User: The target is the putative p30 subunit of RNase P/RNase MRP from Ordospora, possibly just one domain of it, and the binder is a 92-residue minibinder.
Target: MYFDVNVDGRYPIDEANALLENECDGMCFNNTVDARDVMQMKQHDLLVLEGKQVFRRVEIRYSRVDELPSMEVVEAIRRTMKCIVAVLMNESRDFEAIMRIEPDIIAFDFSKRICFPDKMVEEAAKKNIFFELRIAEGLYMKKEKTIWMRNIRKLLAITKGVNVIVSSGAACNTEVKRPFEFVSVLQGVGVDESCARRVLMNSARMLRSCKYLICGETRMR
Starting binder: SKKKAKFIVTKNKDGSKTLNLTVEDENGEITPFRLTYKNKKQMELTLRIVNFILSNFMADPGIPVEVIIESEDPEMGRRLREVFDEVDRARQ

The two are predicted to dock like this:
């Protein structure tokens, strides 16, 4: 039912119990890659977690928007790595360039003000592209927390939670989050419970739509 | 116990060409790729993508890979063989 779509691929195996106990049905292990290096990537091994469905995720980061790979390269990554593909957007003006390469996920740095134009949100929904909320990110912010909360409220107001997902970004046991913690954080930001629960359920819907995604234990339907 | 890679290059009516690449792992699971190119620059990009795919597919030097190349574009057929041979040598 709920999948944590962003657990750090370097997550230490000796802290695996936190992932086994996170009350999620599964997770995606993320490797971050610079856009200039995407054709040098190697498929990463998946941590085997009994009773959990585990998947691969690649997050592409870039310095300049013209470094982004073509849509053909993104598709080759999906098929070769058996993964979902995310892009971390540097700034709002890059939306159109990122939409053209059709990642599965667009991630953000919510410490900065983000603009969500209606046309871009509508296009993302049509292309089945999901916006990622890295919820734990803002829990420890001080002066950026107001901007972080504003970005979440703006995104959810315009999307109505339709193509939005939440993730932990966990790299160690203390960063692992359970589904009720994500609901609580969203409610604390001012998001109603029904929208927050829709966002939680979107992770499974997204993963089922990914044709070449292969589970380390079982196949997604 | 053997992996297979099959390259089929066909000419399209509009003058572009399509590479259909299928890779089959040692368990018999097939992954298809379809790549279209219409000029030399796109051919070079396609060959870089093929290098990326094969470098990952053929990473284990202990598993032999059977290759079949059938190309209506003779230059592309030669270039595909060169990429395969380069990756095969590098994985040793």
């Amino acid at each position: 039912m709920y999948f944590d779509v962003n657990v750090d691929g370097r997550y230490p195996i000796d802290e695996a119990n936190a992932l086994l106990e996170n009350e999620c049905d599964g997770m995606c292990f993320n490797n971050t890659v610079d856009a200039r290096d995407v054709m040098q990537m190697k498929q990463h091994d998946l941590l085997v977690l009994e009773g959990k469905q585990v998947f691969r995720r690649v997050e592409i980061r870039y310095s300049r928007v013209d470094e982004l790979p073509s849509m053909e390269v993104v598709e080759a990554i999906r098929r070769t790595m058996k993964c979902i593909v995310a892009v971390l957007m540097n700034e709002s003006r890059d939306f159109e360039a990122i939409m053209r390469i059709e990642p599965d996920i667009i991630a953000f740095d919510f410490s900065k003000r983000i603009c969500f134009p209606d046309k871009m949100v509508e296009e993302a929904a049509k292309k089945n592209i999901f916006f990622e909320l890295r919820i734990a990110e803002g829990l420890y912010m001080k002066k950026e927390k107001t901007i972080w909360m504003r970005n979440i409220r703006k995104l959810l107001a315009i999307t109505k939670g339709v193509n939005v997902i939440v993730s932990s970004g966990a790299a160690c046991n203390t960063e692992v989050k359970r589904p009720f913690e994500f609901v609580s954080v969203l409610q604390g930001v001012g998001v109603d419970e029904s929208c927050a629960r829709r966002v939680l359920m979107n992770s499974a819907r997204m993963l089922r739509s990914c044709k070449y995604l292969i589970c380390g234990e079982t196949r997604m339907r | 116990s053997k992996k297979k890679a099959k390259f089929i290059v066909t000419k399209n009516k509009d003058g572009s060409k399509t590479l259909n690449l299928t890779v089959e792992d040692e368990n018999g699971e097939i992954t298809p790729f379809r790549l279209t190119y219409k000029n030399k620059k796109q051919m070079e990009l396609t060959l870089r993508i093929v290098n990326f795919i094969l470098s990952n597919f053929m990473a284990d030097p202990g598993i032999p890979v059977e290759v079949i190349i059938e190309s209506e574009d003779p230059e592309m057929g030669r270039r595909l063989r060169e990429v395969f041979d380069e990756v095969d040598r590098a994985r040793q």
Structures and rankings alike are computed here; nothing has been measured. Step 1 makes three mutations in the starting design, which is the first parent: F33→A on strand 3, with I49→Y and I53→T on helix 1. How does the variant compare?

Reply: It far underperforms the parent in silico, so the parent stays. In the parent, the binder's F33 lies against the target's R79, I49 packs on the target's V73, and I53 only grazes the target's T80. With all three changed, the model no longer places the binder confidently, so there are no new contacts to read. Trimming F33 to alanine probably costs contact area over R79, but the step can't separate that from the other two mutations.

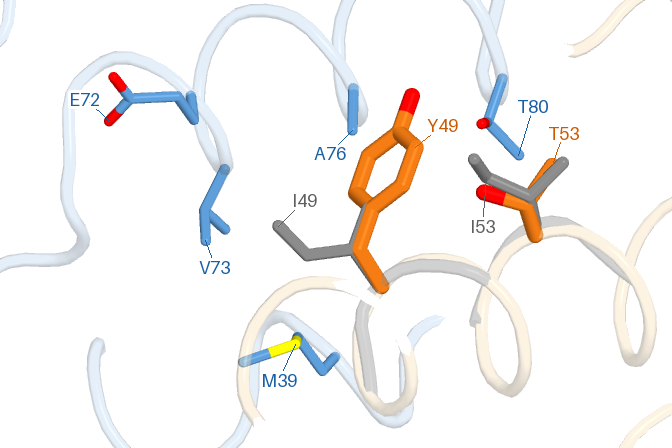
Binder mutations I49→Y and I53→T, with old side chains in gray, new ones in orange and target residues M39, E72, V73, A76 and T80 in blue, laid onto the parent's pose. These views use one predicted model apiece and draw its polar contacts as dashes; a bond that most other predictions lack is treated as absent in the text.

User: Step 2 changes one helix 1 residue, L45→F. What does the larger side chain do?

Reply: The variant is predicted to bind much more weakly, and L45 is kept. This leucine sits at the edge of the interface, lightly touching the target's M39, S70 and V73. With phenylalanine there, the confident pose is gone. As the only mutation, it carries the whole effect; a likely reason is that the ring is too bulky for this spot.

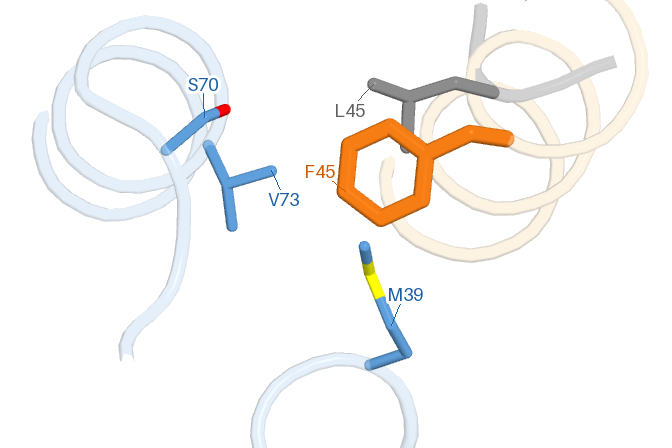
Binder mutation L45→F beside target residues M39, S70 and V73.

User: Step 3 combines F33→Y on strand 3 with I49→V and N56→D on helix 1. Where does that land?

Reply: Far below the parent, which is unchanged. N56 is a busy residue in the parent: its side chain hydrogen-bonds to the backbone of the target's M41 and Q43, and it also packs on the target's T80. F33 covers R79 and I49 covers V73, as before. None of these contacts can be traced in the variant, because its pose is not confident. Aspartate brings a negative charge where a neutral amide had been, which may disturb the hydrogen bonding, though three mutations share this result.

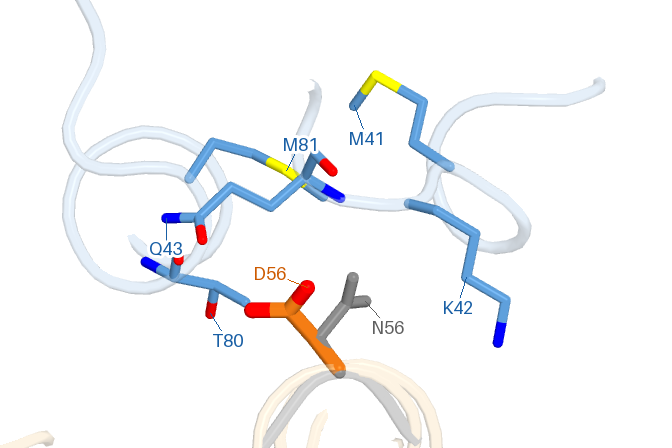
Binder mutation N56→D near target residues M41, K42, Q43, T80 and M81, laid onto the parent's pose.

User: Step 4 keeps F33→Y but pairs it with R48→M and I53→Q, both on helix 1. How does it rank?

Reply: It underperforms the parent by a wide margin in silico, and the parent carries on. The binder's R48 normally rests on the target's M39, while I53 makes only slight contact with T80. Once again no reliable pose comes out. Glutamine puts a polar group where a greasy isoleucine had been, a possible cost, but the step doesn't show which mutation matters most.

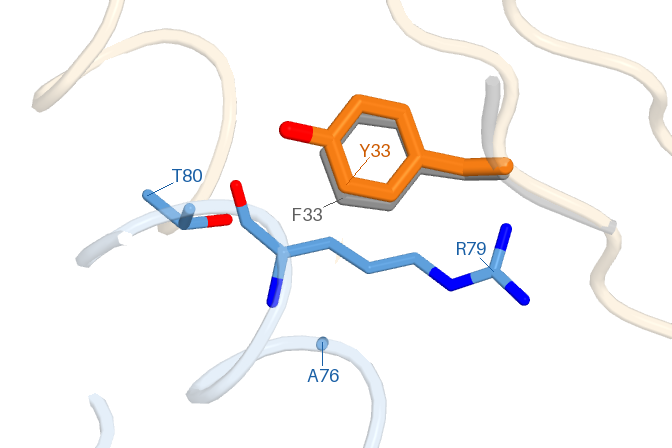
Binder mutation F33→Y near target residues A76, R79 and T80, laid onto the parent's pose.

User: Step 5 returns to L45→F and adds I53→V, one helix position slimmed and the other enlarged. Does the pair differ from the parent?

Reply: Yes, it is predicted to bind much more weakly, so both original residues stay. L45→F gave the same large drop by itself in step 2, and the smaller valine at 53 doesn't rescue it. The binding pose is again uncertain. What I53→V would do alone remains unknown.

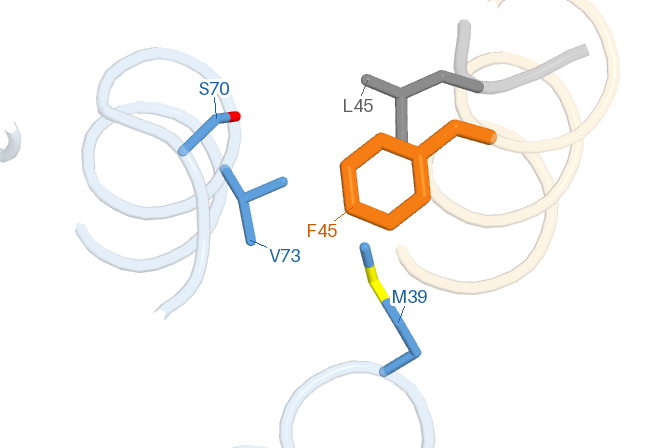
Binder mutation L45→F beside target residues M39, S70 and V73.

User: Step 6 pairs F33→L on strand 3 with N56→D on helix 1. What happens?

Reply: The variant falls far short of the parent in silico, and the parent holds. Leucine is still greasy, but it lacks the flat ring that F33 lays against the target's R79. That loss may contribute, as may the new charge at 56, where the asparagine had been bonding to the target's backbone. With no dependable pose, the two can't be told apart.

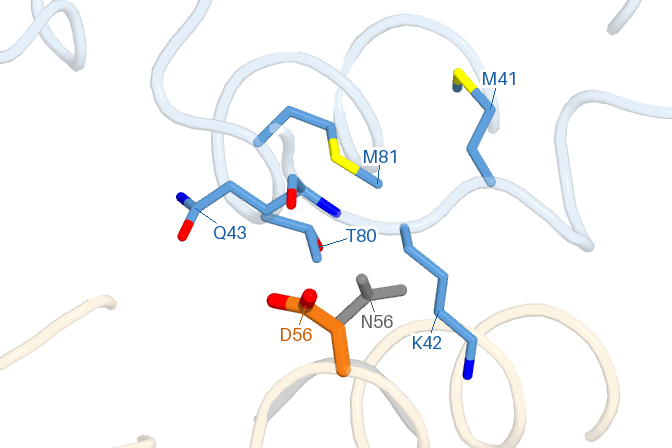
Binder mutation N56→D near target residues M41, K42, Q43, T80 and M81, laid onto the parent's pose.

User: Step 7 is a single mutation on strand 3, T31→R. How does a long, charged side chain fare there?

Reply: Badly: it is predicted to bind much more weakly than the parent, which keeps T31. The threonine packs on the target's R79 and hydrogen-bonds to the target's K82. Both of those target residues are positively charged, so a likely reason is that an arginine beside them is repelled. The confident pose disappears, and here a single mutation is responsible.

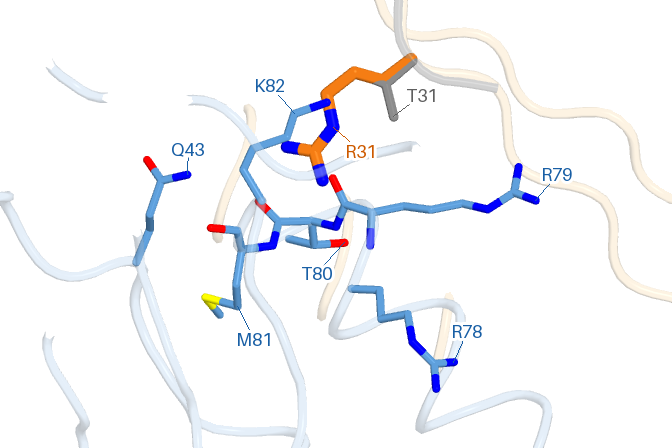
Binder mutation T31→R near target residues Q43, R78, R79, T80, M81 and K82, laid onto the parent's pose.

User: Step 8 is F52→N, in the middle of helix 1. What is the effect?

Reply: A large loss: the variant far underperforms the parent in silico, and F52 remains. No other binder residue touches as much of the target, since F52 packs on M39, M41, I77, T80 and M81. Asparagine is smaller and polar, so it is probably a poor filler for this mostly greasy pocket. The model finds no confident pose for the variant.

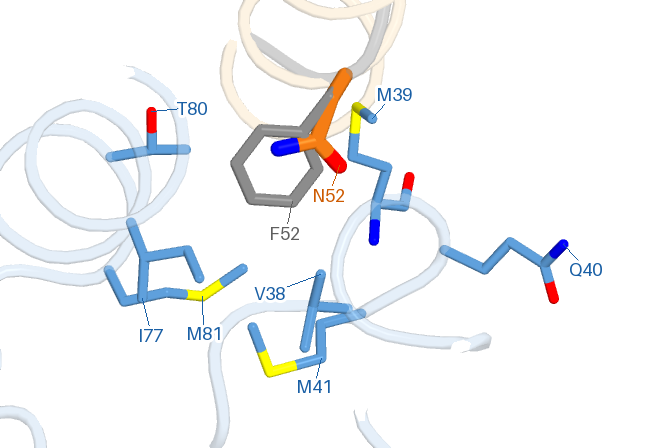
Binder mutation F52→N among target residues V38, M39, Q40, M41, I77, T80 and M81, laid onto the parent's pose.

User: Step 9 tries F33→Y again, now with N39→D in a loop and I68→S on strand 4. How does this set compare?

Reply: It outperforms the parent in silico and becomes the new parent. Y33 still packs on the target's R79 and gains a hydrogen bond to the target's T80. Residues 39 and 68 have no steady contact with the target before or after, and the pose as a whole shifts. Tyrosine keeps the aromatic ring and adds a polar hydroxyl, which plausibly helps, but the gain belongs to the three mutations together. It also suggests that Y33 wasn't what sank steps 3 and 4.

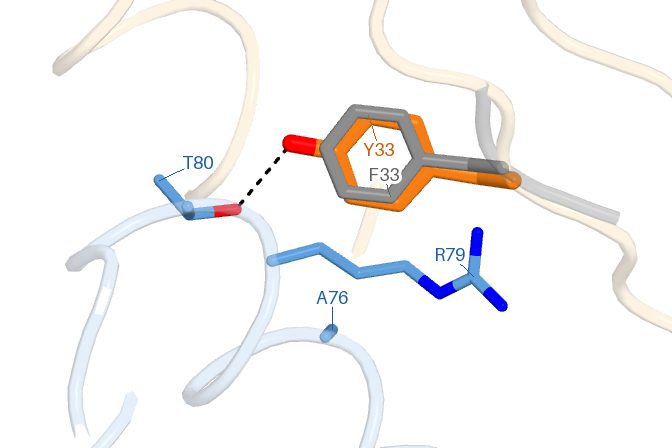
Binder mutation F33→Y near target residues A76, R79 and T80.

User: On this new parent, step 10 makes F52→L. Is a greasy but non-aromatic side chain enough?

Reply: Not according to the prediction, which has the variant binding much more weakly, so the parent retains F52. The phenylalanine touches the same five target residues as before, M39, M41, I77, T80 and M81. Leucine is greasy too, yet the confident pose is lost. Taken with F52→N, this suggests that the breadth of an aromatic ring matters here, not just its greasiness.

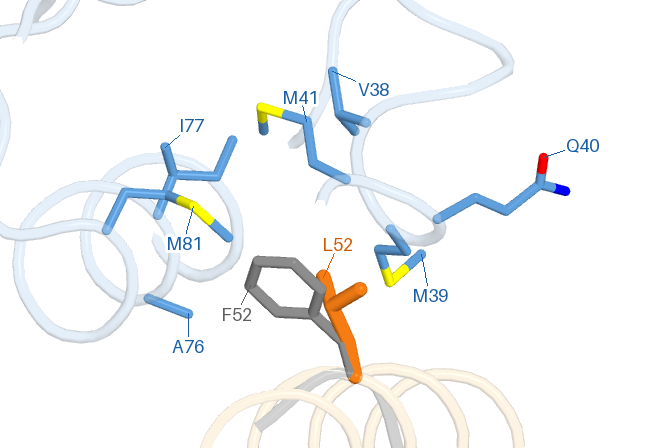
Binder mutation F52→L among target residues V38, M39, Q40, M41, A76, I77 and M81, laid onto the parent's pose.

User: Step 11 moves to strand 4 with E66→S and V67→A. What do they change?

Reply: The pair is predicted to bind more tightly than the parent, and both mutations are carried forward. Neither position has a steady contact with the target, before or after. The contacts therefore don't explain the gain, and nothing shows how it divides between the two.

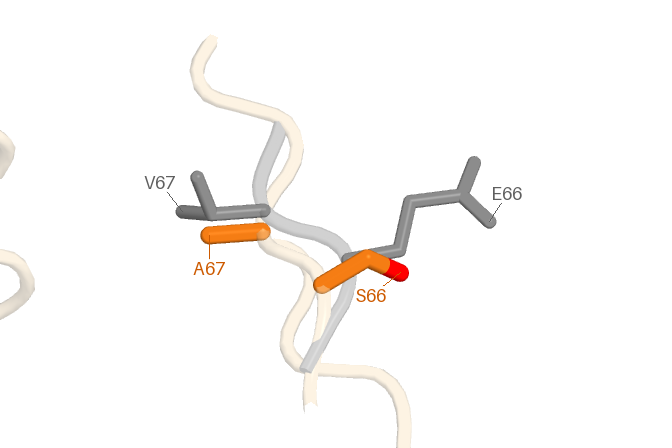
Binder mutations E66→S and V67→A, with no target residue close enough to be drawn.

User: Step 12 is R34→K on strand 3, one positive charge for another. Does it register?

Reply: Hardly: the variant performs about level with the parent in silico, so R34 is kept. The side chain at 34 makes no steady contact with the target in either form. A swap that preserves charge away from the interface would be expected to matter little.

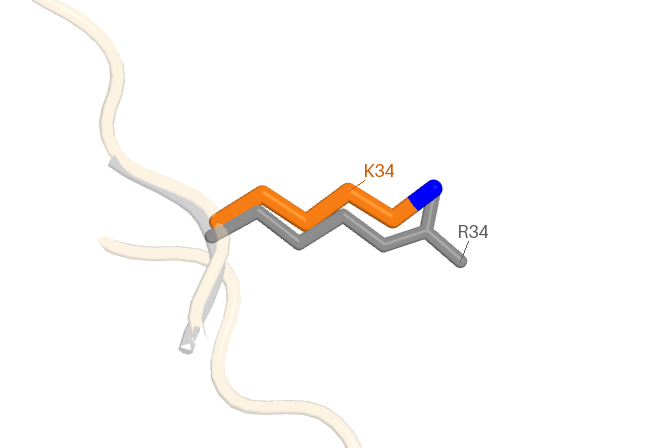
Binder mutation R34→K, with no target residue close enough to be drawn.

User: Step 13 is M43→F, near the start of helix 1. How does it do?

Reply: It outperforms the parent in silico and replaces it. Position 43 has no steady contact with the target as methionine or as phenylalanine, so the interface gives no reason for the improvement. The mutation was made alone, though, so the predicted gain is its own.

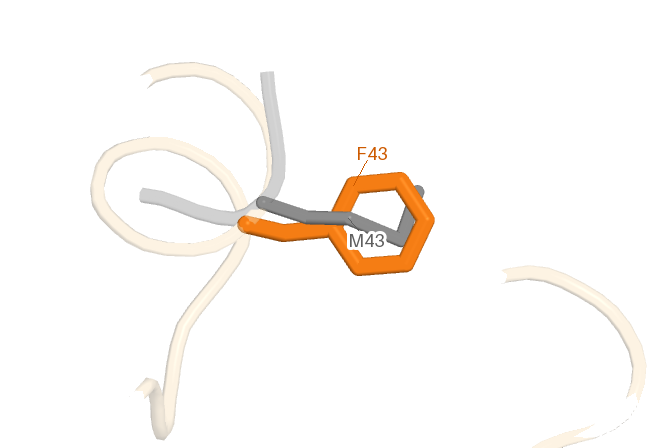
Binder mutation M43→F, with no target residue close enough to be drawn.

User: Step 14 puts I49→L and M58→F on helix 1 and E86→R on helix 2. What is the verdict?

Reply: This variant is predicted to bind more weakly, though the drop is smaller than in the earlier losing steps. The parent stands. Its I49 packs on the target's E72 and V73; L49 keeps V73 but trades E72 for M39. Nearby, R48 lets go of M39, while the binder's L45 takes up M39 and F57 takes up T80. Residues 58 and 86 don't steadily touch the target. Contacts are exchanged more than lost, so they don't settle why the variant ranks lower.

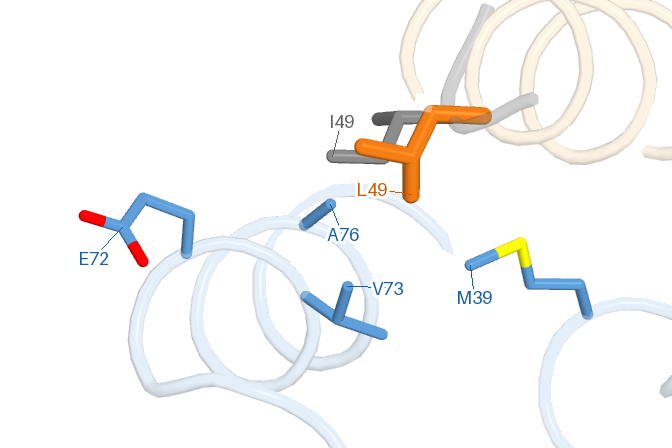
Binder mutation I49→L near target residues M39, E72, V73 and A76.

User: Step 15 combines T31→D on strand 3 with L45→F and I49→L on helix 1. How does that rank?

Reply: Far below the parent, which is retained. This time there are contacts to read, and they look respectable. D31 forms a salt bridge with the target's K82 but gives up T31's packing on R79. F45 packs on the target's M39 and V73, L49 reaches M39, V73 and A76, and the binder's P32 now packs on R79. The contact list doesn't account for so large a drop. L45→F was costly by itself in step 2, but the share of each mutation here is unknown.

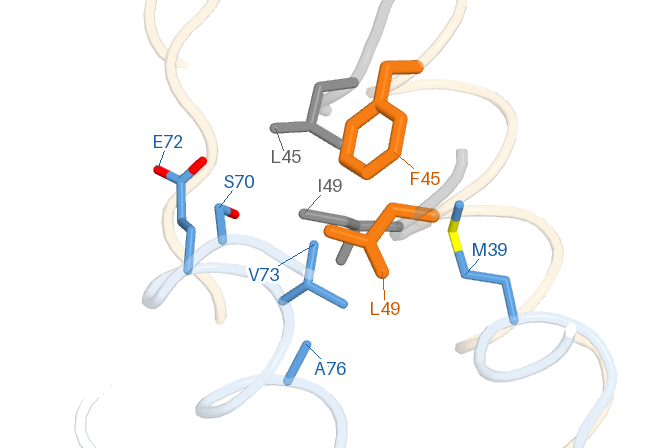
Binder mutations L45→F and I49→L near target residues M39, S70, E72, V73 and A76.

User: Step 16 is Y33→Q alone, on strand 3. What does losing the ring do?

Reply: The variant far underperforms the parent in silico, so Y33 stays. Q33 is still modelled packing on the target's R79 and hydrogen-bonding to T80, exactly the contacts listed for tyrosine. The missing aromatic ring is the likeliest reason, since the named contacts alone show no difference.

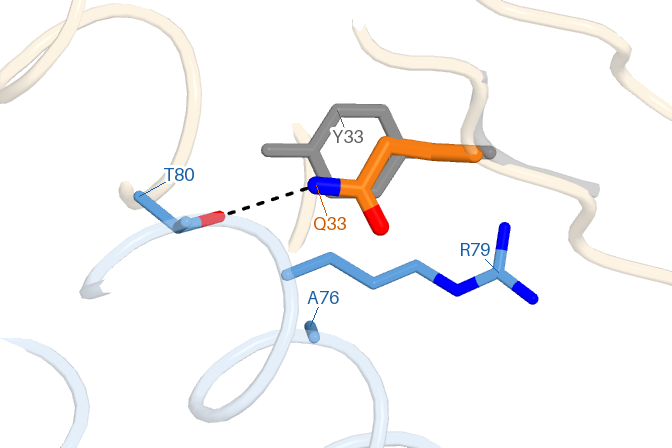
Binder mutation Y33→Q near target residues A76, R79 and T80.

User: Step 17 makes P32→V on strand 3, with R48→E and S55→H on helix 1. Where does it come out?

Reply: It is predicted to bind much more weakly, and the parent is unchanged. P32 hydrogen-bonds to the target's R79 through its own backbone, R48 packs on the target's M39, and S55 only brushes the target's K42. The variant has no trustworthy pose. Reversing the charge at 48 is one plausible cost, but the three mutations can't be separated.

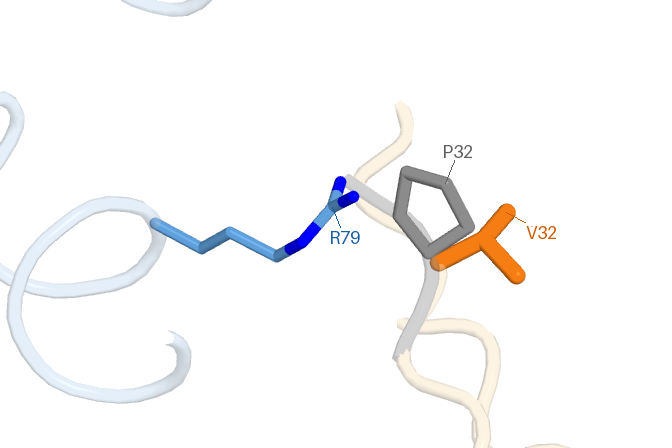
Binder mutation P32→V beside target residue R79.

User: Which design is best overall, and how does it differ from the start?

Reply: The best is the parent that emerged from step 13. It carries F33→Y, N39→D, M43→F, E66→S, V67→A and I68→S, and it far outperforms the starting design in silico, with a confidently predicted interface.
Final design: SKKKAKFIVTKNKDGSKTLNLTVEDENGEITPYRLTYKDKKQFELTLRIVNFILSNFMADPGIPVSASIESEDPEMGRRLREVFDEVDRARQ

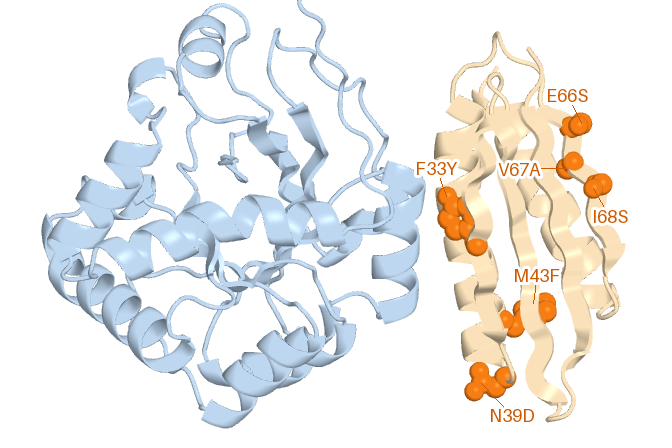
The whole final complex, with the target in pale blue, the binder in pale orange and the side chains that differ from the start as orange spheres.

User: So what does this target want from a binder?

Reply: The predictions favor a broad aromatic anchor on helix 1, set among the target's M39, M41, I77, T80 and M81. F52 fills that role, and both asparagine and leucine, each tried alone, cost a great deal.

On strand 3, they favor an aromatic residue at 33, lying on the target's R79. Tyrosine can also hydrogen-bond to T80. Glutamine alone does far worse; alanine and leucine also lose, but only in combinations. Beside it, position 31 suits a small, neutral, polar threonine facing R79 and K82. Arginine there is best avoided, as positive charge meets positive charge. Aspartate fails only in company, despite its salt bridge, so its own effect is open. P32 contributes a backbone hydrogen bond, and its one replacement, valine, was never tested alone.

The rest of helix 1 seems to need a close fit. Position 45 favors leucine over the bulkier phenylalanine. At 49, isoleucine sits against E72 and V73, and tyrosine, valine and leucine all appear in losing sets. N56, which bonds to the target's backbone at M41 and Q43, is better left uncharged, and R48 is better kept over M39, though the evidence for both comes from combined mutations.

Finally, positions away from the contacts deserve attention. M43→F alone, and E66→S with V67→A, improve the prediction without touching the target, for reasons the contacts don't reveal.